# Design review: an antibody Fv against a bacterial DUF86 domain-containing protein

The target was a DUF86 domain-containing protein from Bacteria, and the binder was an antibody Fv made of a heavy and a light variable domain. All structures and all effects on binding came from a structure prediction model's scoring of the interface; nothing was measured, and whether any of these designs binds is unknown.

Target sequence: MKDRYIFIAAALESIELIQSYIEGYDLTGFLADRKTQDAVIRNLEIIGQALKDFGIETLLAEQPNMPWREIAGMRNVLAHEYLGVDSVMVWETVQTHLDTLQQALETIMEQPNL

Starting design, heavy and light chains: VH: QVQLQESGPGLVKPSETLSLTCTVSGGSISSGGYYWGWIRQPPGKGLEWIGSIYSGGFTNYNPSLKSRVTISVDTSKNQFSLKMNSMTAADTAVYYCARDNLESYDDDGDYLNNADDYWGQGTLVTVSS VL: QSALTQPPSVSGAPGQRVAISCTGSSANLGDGYRVHWYQQLPRTAPKLLIYGNNNRASGVPDRFSGSQSGTSASLVITGLQPEDEADYFCQSGGNIFIPEVFGTGTKVTVL

Predicted structure:
């Protein structure tokens, strides 16, 4: 039962890492720093995989108003093996959506549905 | 099936705020899996996406408009709304509401992008003194 | 962010084949996206015609077909009919991370 929550904890840890990596940045600074861009993208991929490993159907049952399928697949939209990375979209995703995702996952950790 | 209907003023003065409402029938906004969007079309021109909202309040906006746009949901009335501040003559257009359905997946079965499968009839908004 | 590029107009006689291109970049049309097509008859709202590159929406005749390759997509109308005279728009993007992007539109004229 609680073993599945290691994936939510992993996703939350990656969110905190992204927040730390971009601290003090604006878009111009982010676009100029390829190392930070790569670190953020790696953690977005970790988040997506952790949500898949936890179980998308369970996430939908617990928080039906979150677009869990899109969040779990965001790496596929933001970063492509041969097409490269849309760094502006990565920045916008982090600035616009990451806090909401964090709150939803924290809620799941605080009130697990047994 | 699902039907959408725009309502609101047809005339807005420059610098004022546009407020439109889309009423949904034949389905529920509070059901998951759908986005509810606003799209506009200046007379004789192409389509411009304004923004969309997932039923729980998760929003996405056109970057060129997002500083002056707010989309919201009222589940008790089965409605979603558009507010757009600081209207100018360039904002004169037919405004459509639409349902955006999750229909595209990659080869691994991961979700990619939506199609607007139901549209309202549109309402002309003219910005004029 | 940029609109997808379509020819402003194409024309054909009844029964002919017309094709409408939709061209983007890797950022807004490519391996990570599917293309949707909308038909807008005169003085009406747009209507979904093709979704997911090549799937016809309910009630759409099989003379309409779509495809995608690289950063381009195509809508093909075979057996052109007078009622096909309309504006046609492609669309990509449209998830919580990526804005919806419409094409510039193509007017199909039946001669």
């Amino acid at each position: 039962m609680k073993d599945r929550y290691i994936f939510i904890a992993a996703a939350l840890e990656s969110i905190e890492l992204i927040q730390s990596y971009i601290e003090g940045y604006d878009l111009t600074g982010f676009l100029a720093d390829r190392k930070t861009q790569d670190a953020v993208i790696r953690n977005l991929e970790i988040i997506g995989q952790a949500l898949k490993d936890f179980g998308i159907e369970t996430l939908l049952a617990e928080q039906p108003n979150m677009p869990w399928r899109e969040i779990a697949g965001m790496r596929n939209v933001l970063a492509h093996e041969y097409l490269g990375v849309d760094s502006v979209m990565v920045w916008e995703t982090v600035q616009t959506h990451l806090d909401t995702l964090q709150q939803a996952l924290e809620t799941i950790m605080e009130q697990p549905n047994l | 099936q699902v039907q959408l209907q725009e309502s609101g003023p047809g005339l807005v003065k420059p610098s004022e705020t546009l407020s439109l409402t889309c009423t949904v029938s034949g389905g529920s906004i509070s059901s998951g899996g759908y986005y509810w969007g606003w799209i506009r079309q200046p007379p004789g021109k192409g389509l411009e996406w304004i923004g969309s909202i997932y039923s729980g309040g998760f929003t996405n906006y056109n970057p060129s408009l997002k500083s002056r746009v707010t989309i919201s949901v009222d589940t008790s009335k089965n409605q979603f709304s558009l507010k757009m501040n600081s209207m100018t003559a360039a904002d004169t257009a037919v405004y459509y509401c639409a349902r955006d359905n999750l229909e595209s997946y990659d080869d691994d079965g991961d979700y990619l992008n939506n199609a607007d499968d139901y549209w309202g009839q549109g309402t002309l908004v003219t910005v004029s003194s | 962010q940029s609109a997808l590029t379509q020819p402003p107009s194409v024309s054909g006689a009844p029964g002919q084949r017309v094709a409408i291109s939709c061209t983007g970049s890797s950022a807004n049309l490519g391996d990570g996206y599917r293309v949707h097509w909308y038909q807008q008859l005169p003085r009406t709202a747009p209507k979904l015609l093709i979704y997911g590159n090549n799937n016809r929406a309910s009630g759409v005749p099989d003379r309409f077909s779509g495809s995608q390759s690289g950063t381009s997509a195509s809508l093909v109308i075979t057996g052109l009919q007078p009622e096909d005279e309309a504006d046609y728009f492609c669309q990509s993007g449209g998830n919580i991370f990526i804005p919806e992007v419409f094409g510039t539109g193509t007017k199909v004229t039946v001669l």

Residues are numbered sequentially along each chain as shown, not by an antibody numbering scheme.

The starting design sat across a mostly helical face of the target. On the heavy-chain side, Tyr54 and Phe58 of CDR-H2 covered the target's loop at Asn65, Met66 and Pro67, with Phe58 also reaching His97 and Thr100. Heavy Tyr35 packed on target Glu70 and hydrogen-bonded to it. In CDR-H3, Asp110 formed a salt bridge with target Lys52, Asp106 and Asp110 hydrogen-bonded to Asn76, and Tyr111 lay over Arg69 and Glu70.

The light chain supplied the greasy part of the contact. Ile96, Phe97 and Ile98 of CDR-L3 followed one another along the target's helices, touching Ile71, Met74, Val77, Met89, Thr93 and His97 between them. The backbone of Ile96 also hydrogen-bonded to Glu70 and His97. Each variant below was built on the best design available at that point, called the incumbent.

## The heavy-chain edge: CDR-H2 and the tip of CDR-H3

The first variant carried Y54V in the heavy chain, which is expected to leave affinity for the target intact. Tyr54 had packed on target Asn65, Met66 and Pro67; Val54, much shorter and without the ring, kept only a marginal contact with Asn65. The neighbouring Phe58 also covered Met66 and Pro67 in the starting design, which may be why the loss mattered so little. The starting design remained the incumbent.

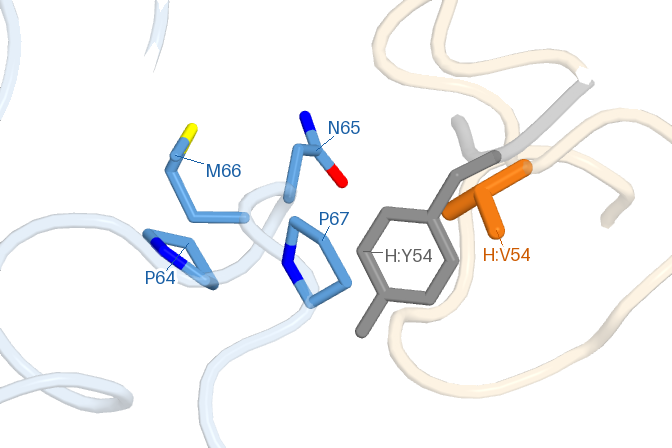
Close-up of heavy-chain Y54V, with the old side chain in gray, the new one in orange and target residues Pro64, Asn65, Met66 and Pro67 in blue. Each close-up shows one of several predicted models, with close polar atoms joined by dashes; a bond that most other predictions lack is treated as absent in the text.

The next variant paired heavy Y111H with light N95Y. Predicted outcome: no change in affinity. Tyr111 had packed on target Arg69 and Glu70, whereas His111 found no lasting partner. Light Tyr95 stayed at the margin of Glu70 and Val77, just as Asn95 had, so its added ring bought no visible contact. Elsewhere, heavy Lys66 gained a hydrogen bond to Thr96 while heavy Asp106 lost its bond to Asn76. These small shifts may have offset one another, but the pair cannot show what either substitution did alone. The incumbent was kept.

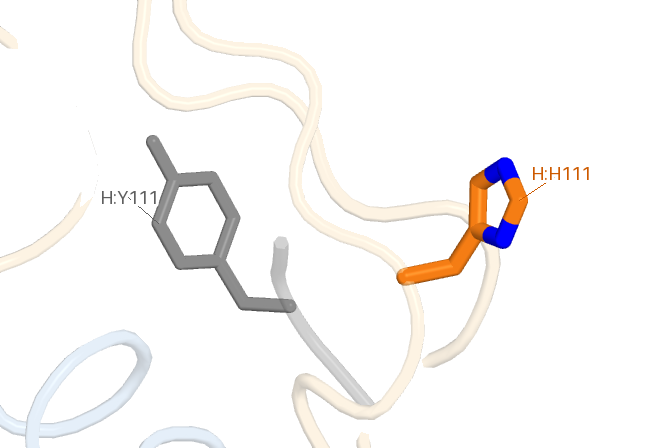
Close-up of heavy-chain Y111H, with the old binder laid onto the new pose; no target residue is close enough to be drawn.

## CDR-L3 along the helices

With I96P in the light chain, the binder was predicted to hold the target less firmly. Ile96 had packed on target Pro67 and Glu70, and its backbone had hydrogen-bonded to Glu70 and His97. The model could not place Pro96 reliably, so its new contacts cannot be read. Proline stiffens the backbone, and that may have disturbed a stretch of loop whose own backbone was bonded to the target. The substitution was not carried forward.

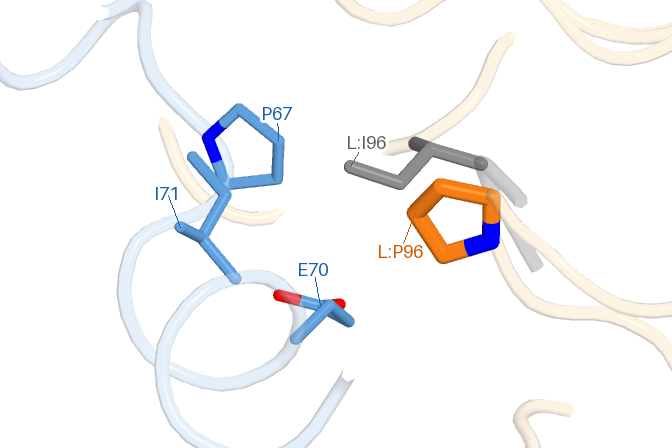
Close-up of light-chain I96P, with target residues Pro67, Glu70 and Ile71.

Relative to the incumbent, light F97Q is predicted to bind worse. Phe97 had been the most deeply engaged light-chain residue, packing on target Glu70, Ile71, Met74, Thr93 and His97. Gln97 had no dependable placement in the model. A likely reason is polarity: glutamine carries an amide into surroundings lined largely by hydrophobic side chains, where it gains less from burial than a phenylalanine ring does. Phe97 stayed.

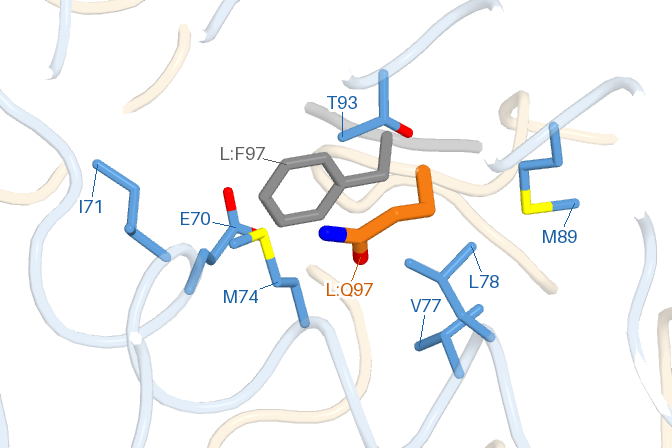
Close-up of light-chain F97Q, with target residues Glu70, Ile71, Met74, Val77, Leu78, Met89 and Thr93.

## Charge at the base of CDR-H3 and the end of CDR-L3

The short version for heavy N114R: likely better binding. Asn114 had sat at the edge of target Glu70 without doing much there. Arg114 formed a salt bridge with that glutamate, and pairing a positive side chain with a negative one is the probable source of the predicted gain. The cost was small: light Phe97 no longer packed on His97. The variant became the incumbent, and Arg114 was present in everything that followed.

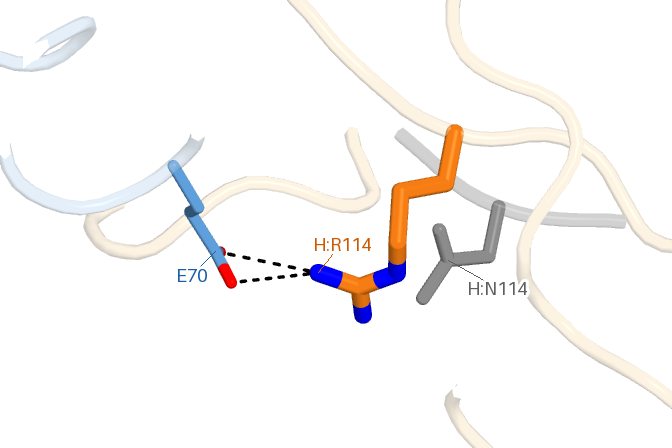
Close-up of heavy-chain N114R, with target residue Glu70.

Light F97L and I98R were then introduced together, giving what is probably a better binder. In the new incumbent, Phe97 had packed on target Leu44, Met74, Val77, Leu78 and Thr93; Leu97 kept all of these except Leu44. The smaller side chain was still hydrophobic, unlike the glutamine tried there earlier.

At the next position, Ile98 had only brushed Met89. Arg98 made light contact with a wider patch: Val77, Glu81, Gly84, Val85, Asp86 and Met89. A positive charge near Glu81 and Asp86 may have helped, though no salt bridge appeared in this model.

On the heavy chain, the Thr59 backbone gained a hydrogen bond to His97 and Lys66 came to pack on Glu92, while Tyr111 let go of Arg69. Neither substitution was tested alone, so the predicted gain belongs to the pair. Both were carried forward.

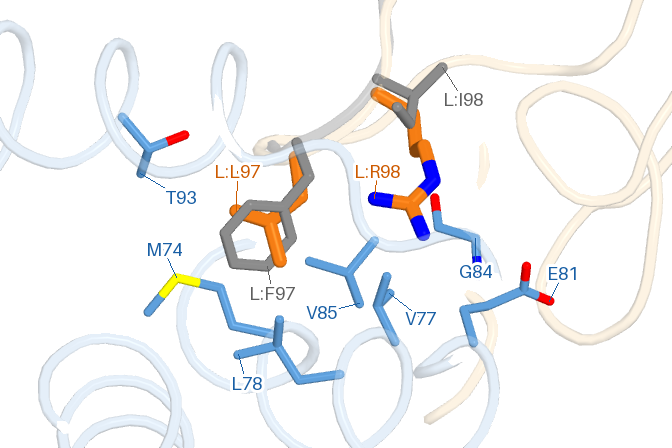
Close-up of light-chain F97L and I98R, with target residues Met74, Val77, Leu78, Glu81, Gly84, Val85 and Thr93.

## Heavy-chain position 111

Heavy Y111S is expected to leave affinity for the target intact. In the incumbent, Tyr111 had swung towards target His80, packing on it and hydrogen-bonding to it. Ser111 was too short to hold any steady contact, and heavy Asp110 also stopped packing on Asn76. That so much could go without a predicted penalty suggests that the tyrosine side chain contributed little. The incumbent stood.

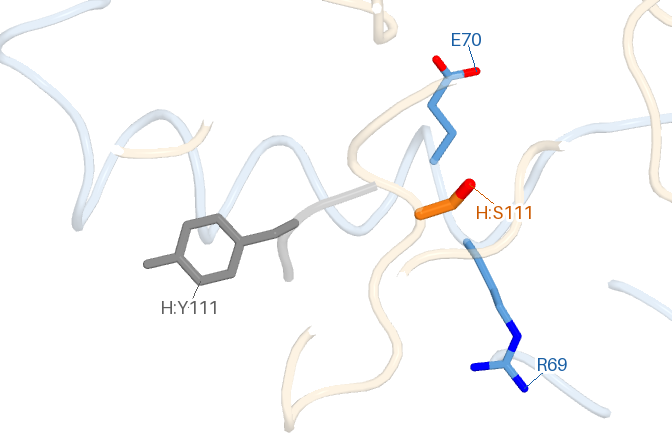
Close-up of heavy-chain Y111S, with the old binder laid onto the new pose and target residues Arg69 and Glu70.

Heavy Y111I tested the same position with a hydrophobic side chain. Predicted outcome: no change in affinity. Ile111 still packed on target His80 but lost the hydrogen bond that tyrosine had made. Together with the serine result, this suggests that neither the ring nor the hydroxyl at 111 was essential. Tyr111 was retained.

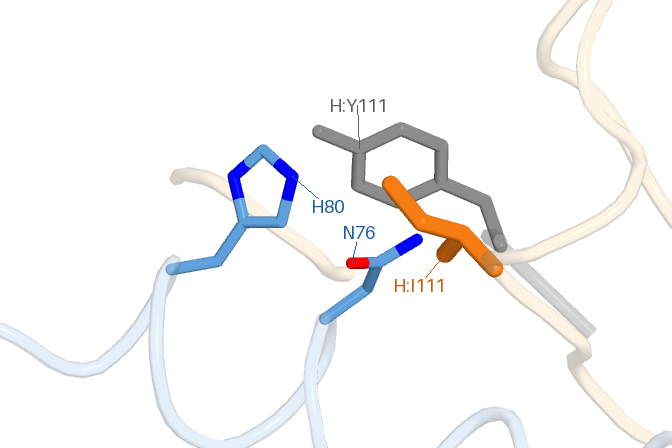
Close-up of heavy-chain Y111I, with target residues Asn76 and His80.

## CDR-L1 beside Glu81

With Y33D in the light chain, the binder was predicted to hold the target more firmly. Tyr33 had made only a glancing contact with target Glu81. Asp33 placed a negative charge near that negative residue, which on its own should be mildly unfavorable, and light Ile96 also lost its packing on Ile71. The contacts therefore do not explain the predicted gain, and it should not be read as evidence that an acid is attracted to Glu81. The variant nevertheless became the incumbent, with Asp33 carried forward.

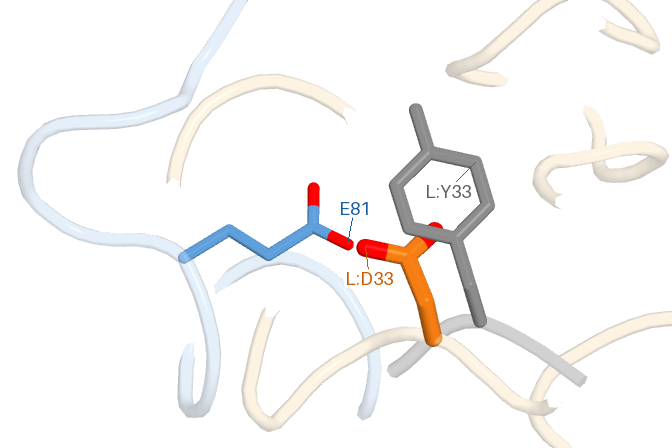
Close-up of light-chain Y33D, with target residue Glu81.

## CDR-H2 and CDR-H1 over the Met66–Pro67 loop, with a return to the light chain

Relative to the incumbent, heavy F58S is predicted to bind worse. Phe58 had packed on target Met66, Pro67, Ile71 and His97; Ser58 kept only Pro67. Heavy Tyr35 also lost its hydrogen bond to Glu70, although Tyr111 gained one to the same residue. The simplest inference is that serine was too small and too polar to replace the ring's hydrophobic cover. Phe58 stayed.

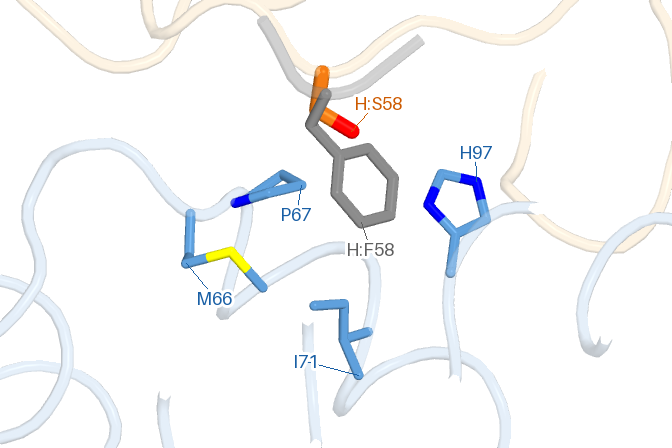
Close-up of heavy-chain F58S, with target residues Met66, Pro67, Ile71 and His97.

The short version for light G32K with R98G: likely much worse binding. In the incumbent, Arg98 had come to pack on target Glu81 and form a salt bridge with it. Gly98 had no side chain to do either and only grazed Met89. Lys32, by contrast, gained packing on Asn76 and His80, where Gly32 had barely reached His80 and Glu81.

The heavy chain also lost the Glu103 salt bridge with Arg69, the Asp106 hydrogen bond to His80 and the Tyr111 backbone hydrogen bond to Asn76. Loss of the arginine's charge pairing is a plausible contributor, but the two substitutions were not separated. Neither was kept.

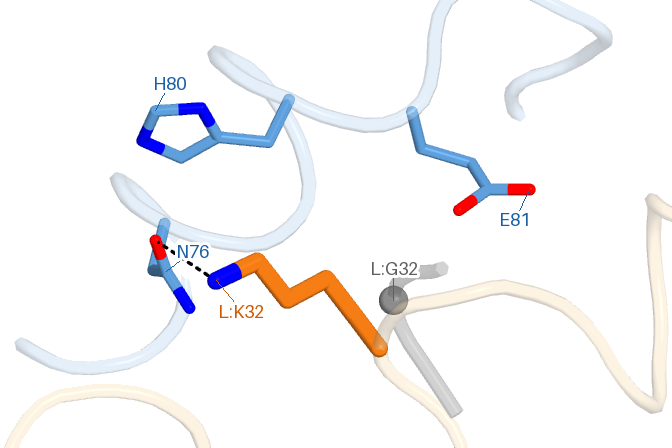
Close-up of light-chain G32K, with target residues Asn76, His80 and Glu81.

Heavy Y35W was next combined with F58S, and the result is probably a neutral change. Ser58 again kept only Pro67 of Phe58's four partners. Trp35 packed on target Pro67 and Glu70 as Tyr35 had, but without the hydrogen bond to Glu70. Tyr111 gained a hydrogen bond to that glutamate, and light Ile96 regained its packing on Ile71.

Since F58S alone was predicted to be worse, adding tryptophan appears to have made up the deficit, perhaps through its larger aromatic surface. Y35W without F58S was not tried. The incumbent was unchanged.

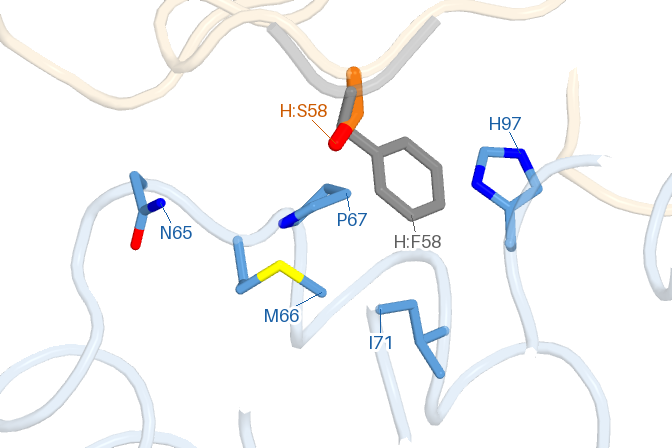
Close-up of heavy-chain F58S in the variant that also carried Y35W, with target residues Asn65, Met66, Pro67, Ile71 and His97.

Heavy Y35S and F58H, made together, are expected to lower affinity for the target. Ser35 lost all steady contact, giving up both the packing on target Pro67 and Glu70 and the hydrogen bond to Glu70. His58 kept more contact than serine had: it packed on Met66, Pro67, His97 and Thr100 and hydrogen-bonded to His97.

New contacts also appeared elsewhere, including a salt bridge from heavy Asp110 to Arg75, while hydrogen bonds from heavy Asn60, Asp106 and the Tyr111 backbone were lost. The emptied position 35 may account for much of the predicted decline, but the pairing leaves that unproven. Tyr35 and Phe58 remained.

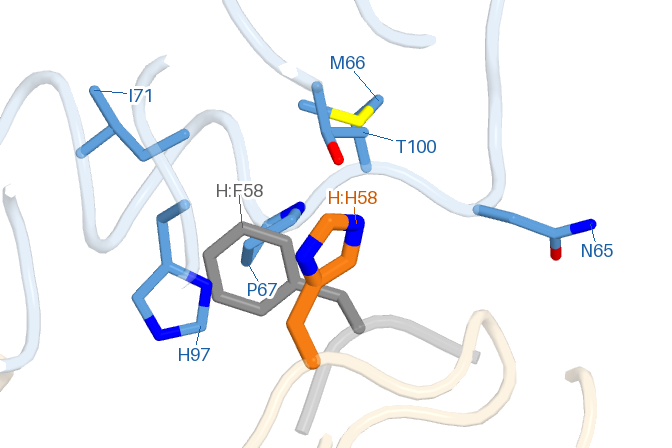
Close-up of heavy-chain F58H, with target residues Asn65, Met66, Pro67, Ile71, His97 and Thr100.

## The light-chain loops revisited

Light D31V had a predicted outcome of no change in affinity. Asp31 had packed on target His80; Val31 moved to Glu81 instead, packing on it and hydrogen-bonding through its backbone. The heavy Glu103 salt bridge with Arg69 and the light Asn95 packing on Val77 both disappeared. The new contacts at Glu81 may have balanced those losses. Asp31 was kept.

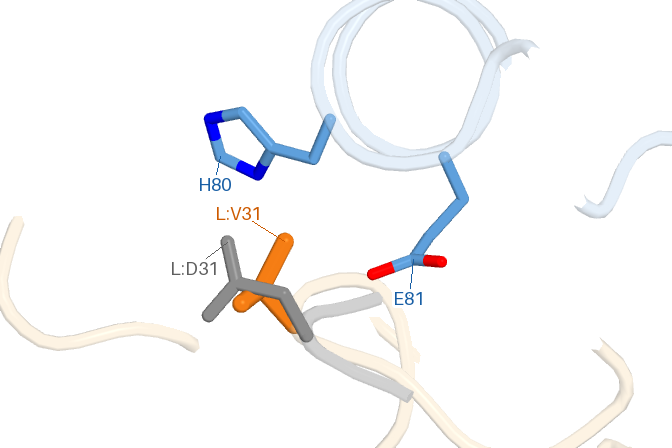
Close-up of light-chain D31V, with target residues His80 and Glu81.

With I96Q in the light chain, the binder was predicted to hold the target far less firmly. Gln96 kept the backbone hydrogen bonds to target Glu70 and Thr93 and the packing on Glu70 and Met74. It lost the packing on Thr93 and His97, gaining a hydrogen bond to His97 in exchange.

The Glu103 salt bridge and Asn95 packing vanished here too, but the D31V variant had lost both without a predicted penalty. The likelier cause is the swap of a hydrophobic side chain for a polar one at the center of the interface. The incumbent stood.

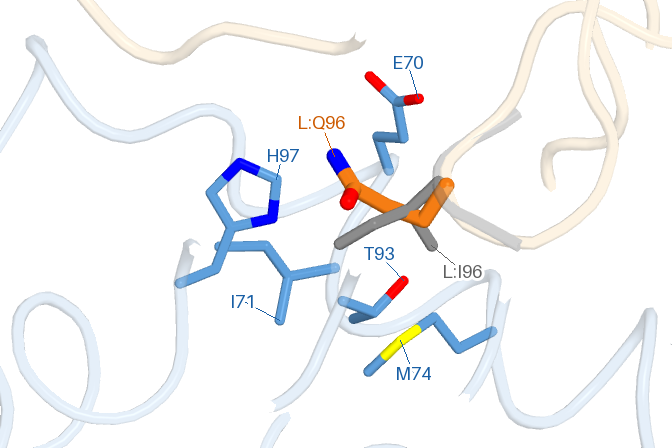
Close-up of light-chain I96Q, with target residues Glu70, Ile71, Met74, Thr93 and His97.

## The overall best

The best design overall was the incumbent carrying heavy N114R and light F97L, I98R and Y33D. It is predicted to bind far better than the starting design, with moderate confidence in its modelled interface.

Best design, heavy and light chains: VH: QVQLQESGPGLVKPSETLSLTCTVSGGSISSGGYYWGWIRQPPGKGLEWIGSIYSGGFTNYNPSLKSRVTISVDTSKNQFSLKMNSMTAADTAVYYCARDNLESYDDDGDYLNRADDYWGQGTLVTVSS VL: QSALTQPPSVSGAPGQRVAISCTGSSANLGDGDRVHWYQQLPRTAPKLLIYGNNNRASGVPDRFSGSQSGTSASLVITGLQPEDEADYFCQSGGNILRPEVFGTGTKVTVL

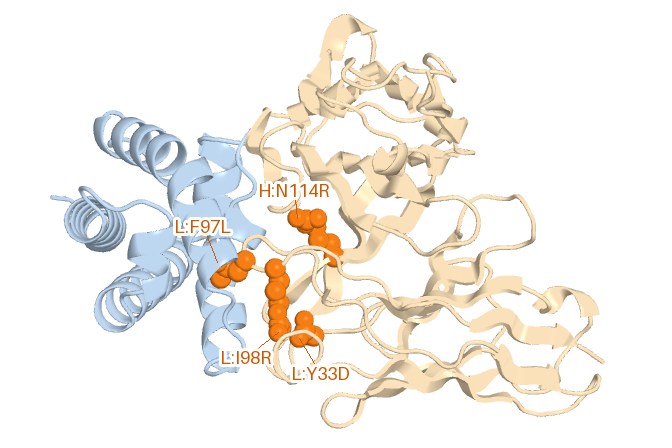
The whole final complex, with the target in pale blue, the binder in pale orange and the side chains that differ from the start shown as orange spheres.

## What this target wants from a binder

The predictions favor a hydrophobic light-chain CDR-L3 against the target's helices. Position 96 called for isoleucine: proline was predicted worse and glutamine far worse, even with its backbone bonds intact. Position 97 needed a hydrophobic side chain. Phenylalanine served, leucine was part of a pair predicted to be better, and glutamine was predicted worse.

Around that core, the predictions favor positive charge opposite the target's acids. Heavy Arg114 facing Glu70 is the clearest case, because it was tested alone. Light Arg98 near Glu81 has good but indirect support, since it arrived and was removed alongside other substitutions. Light Asp33 was also favored, for reasons the contacts do not reveal.

Over the Met66–Pro67 loop, aromatic cover is the safer choice. Phenylalanine at heavy 58 was predicted to outperform serine unless tryptophan occupied position 35, and serine at 35 together with histidine at 58 was predicted worse. Heavy 54 and 111 and light 31 were more forgiving in the model, which makes them reasonable places to change the antibody for other purposes. What the predictions advise against is a polar side chain at light 96 or 97, proline at light 96, and stripping the aromatic cover at heavy 58 without compensation.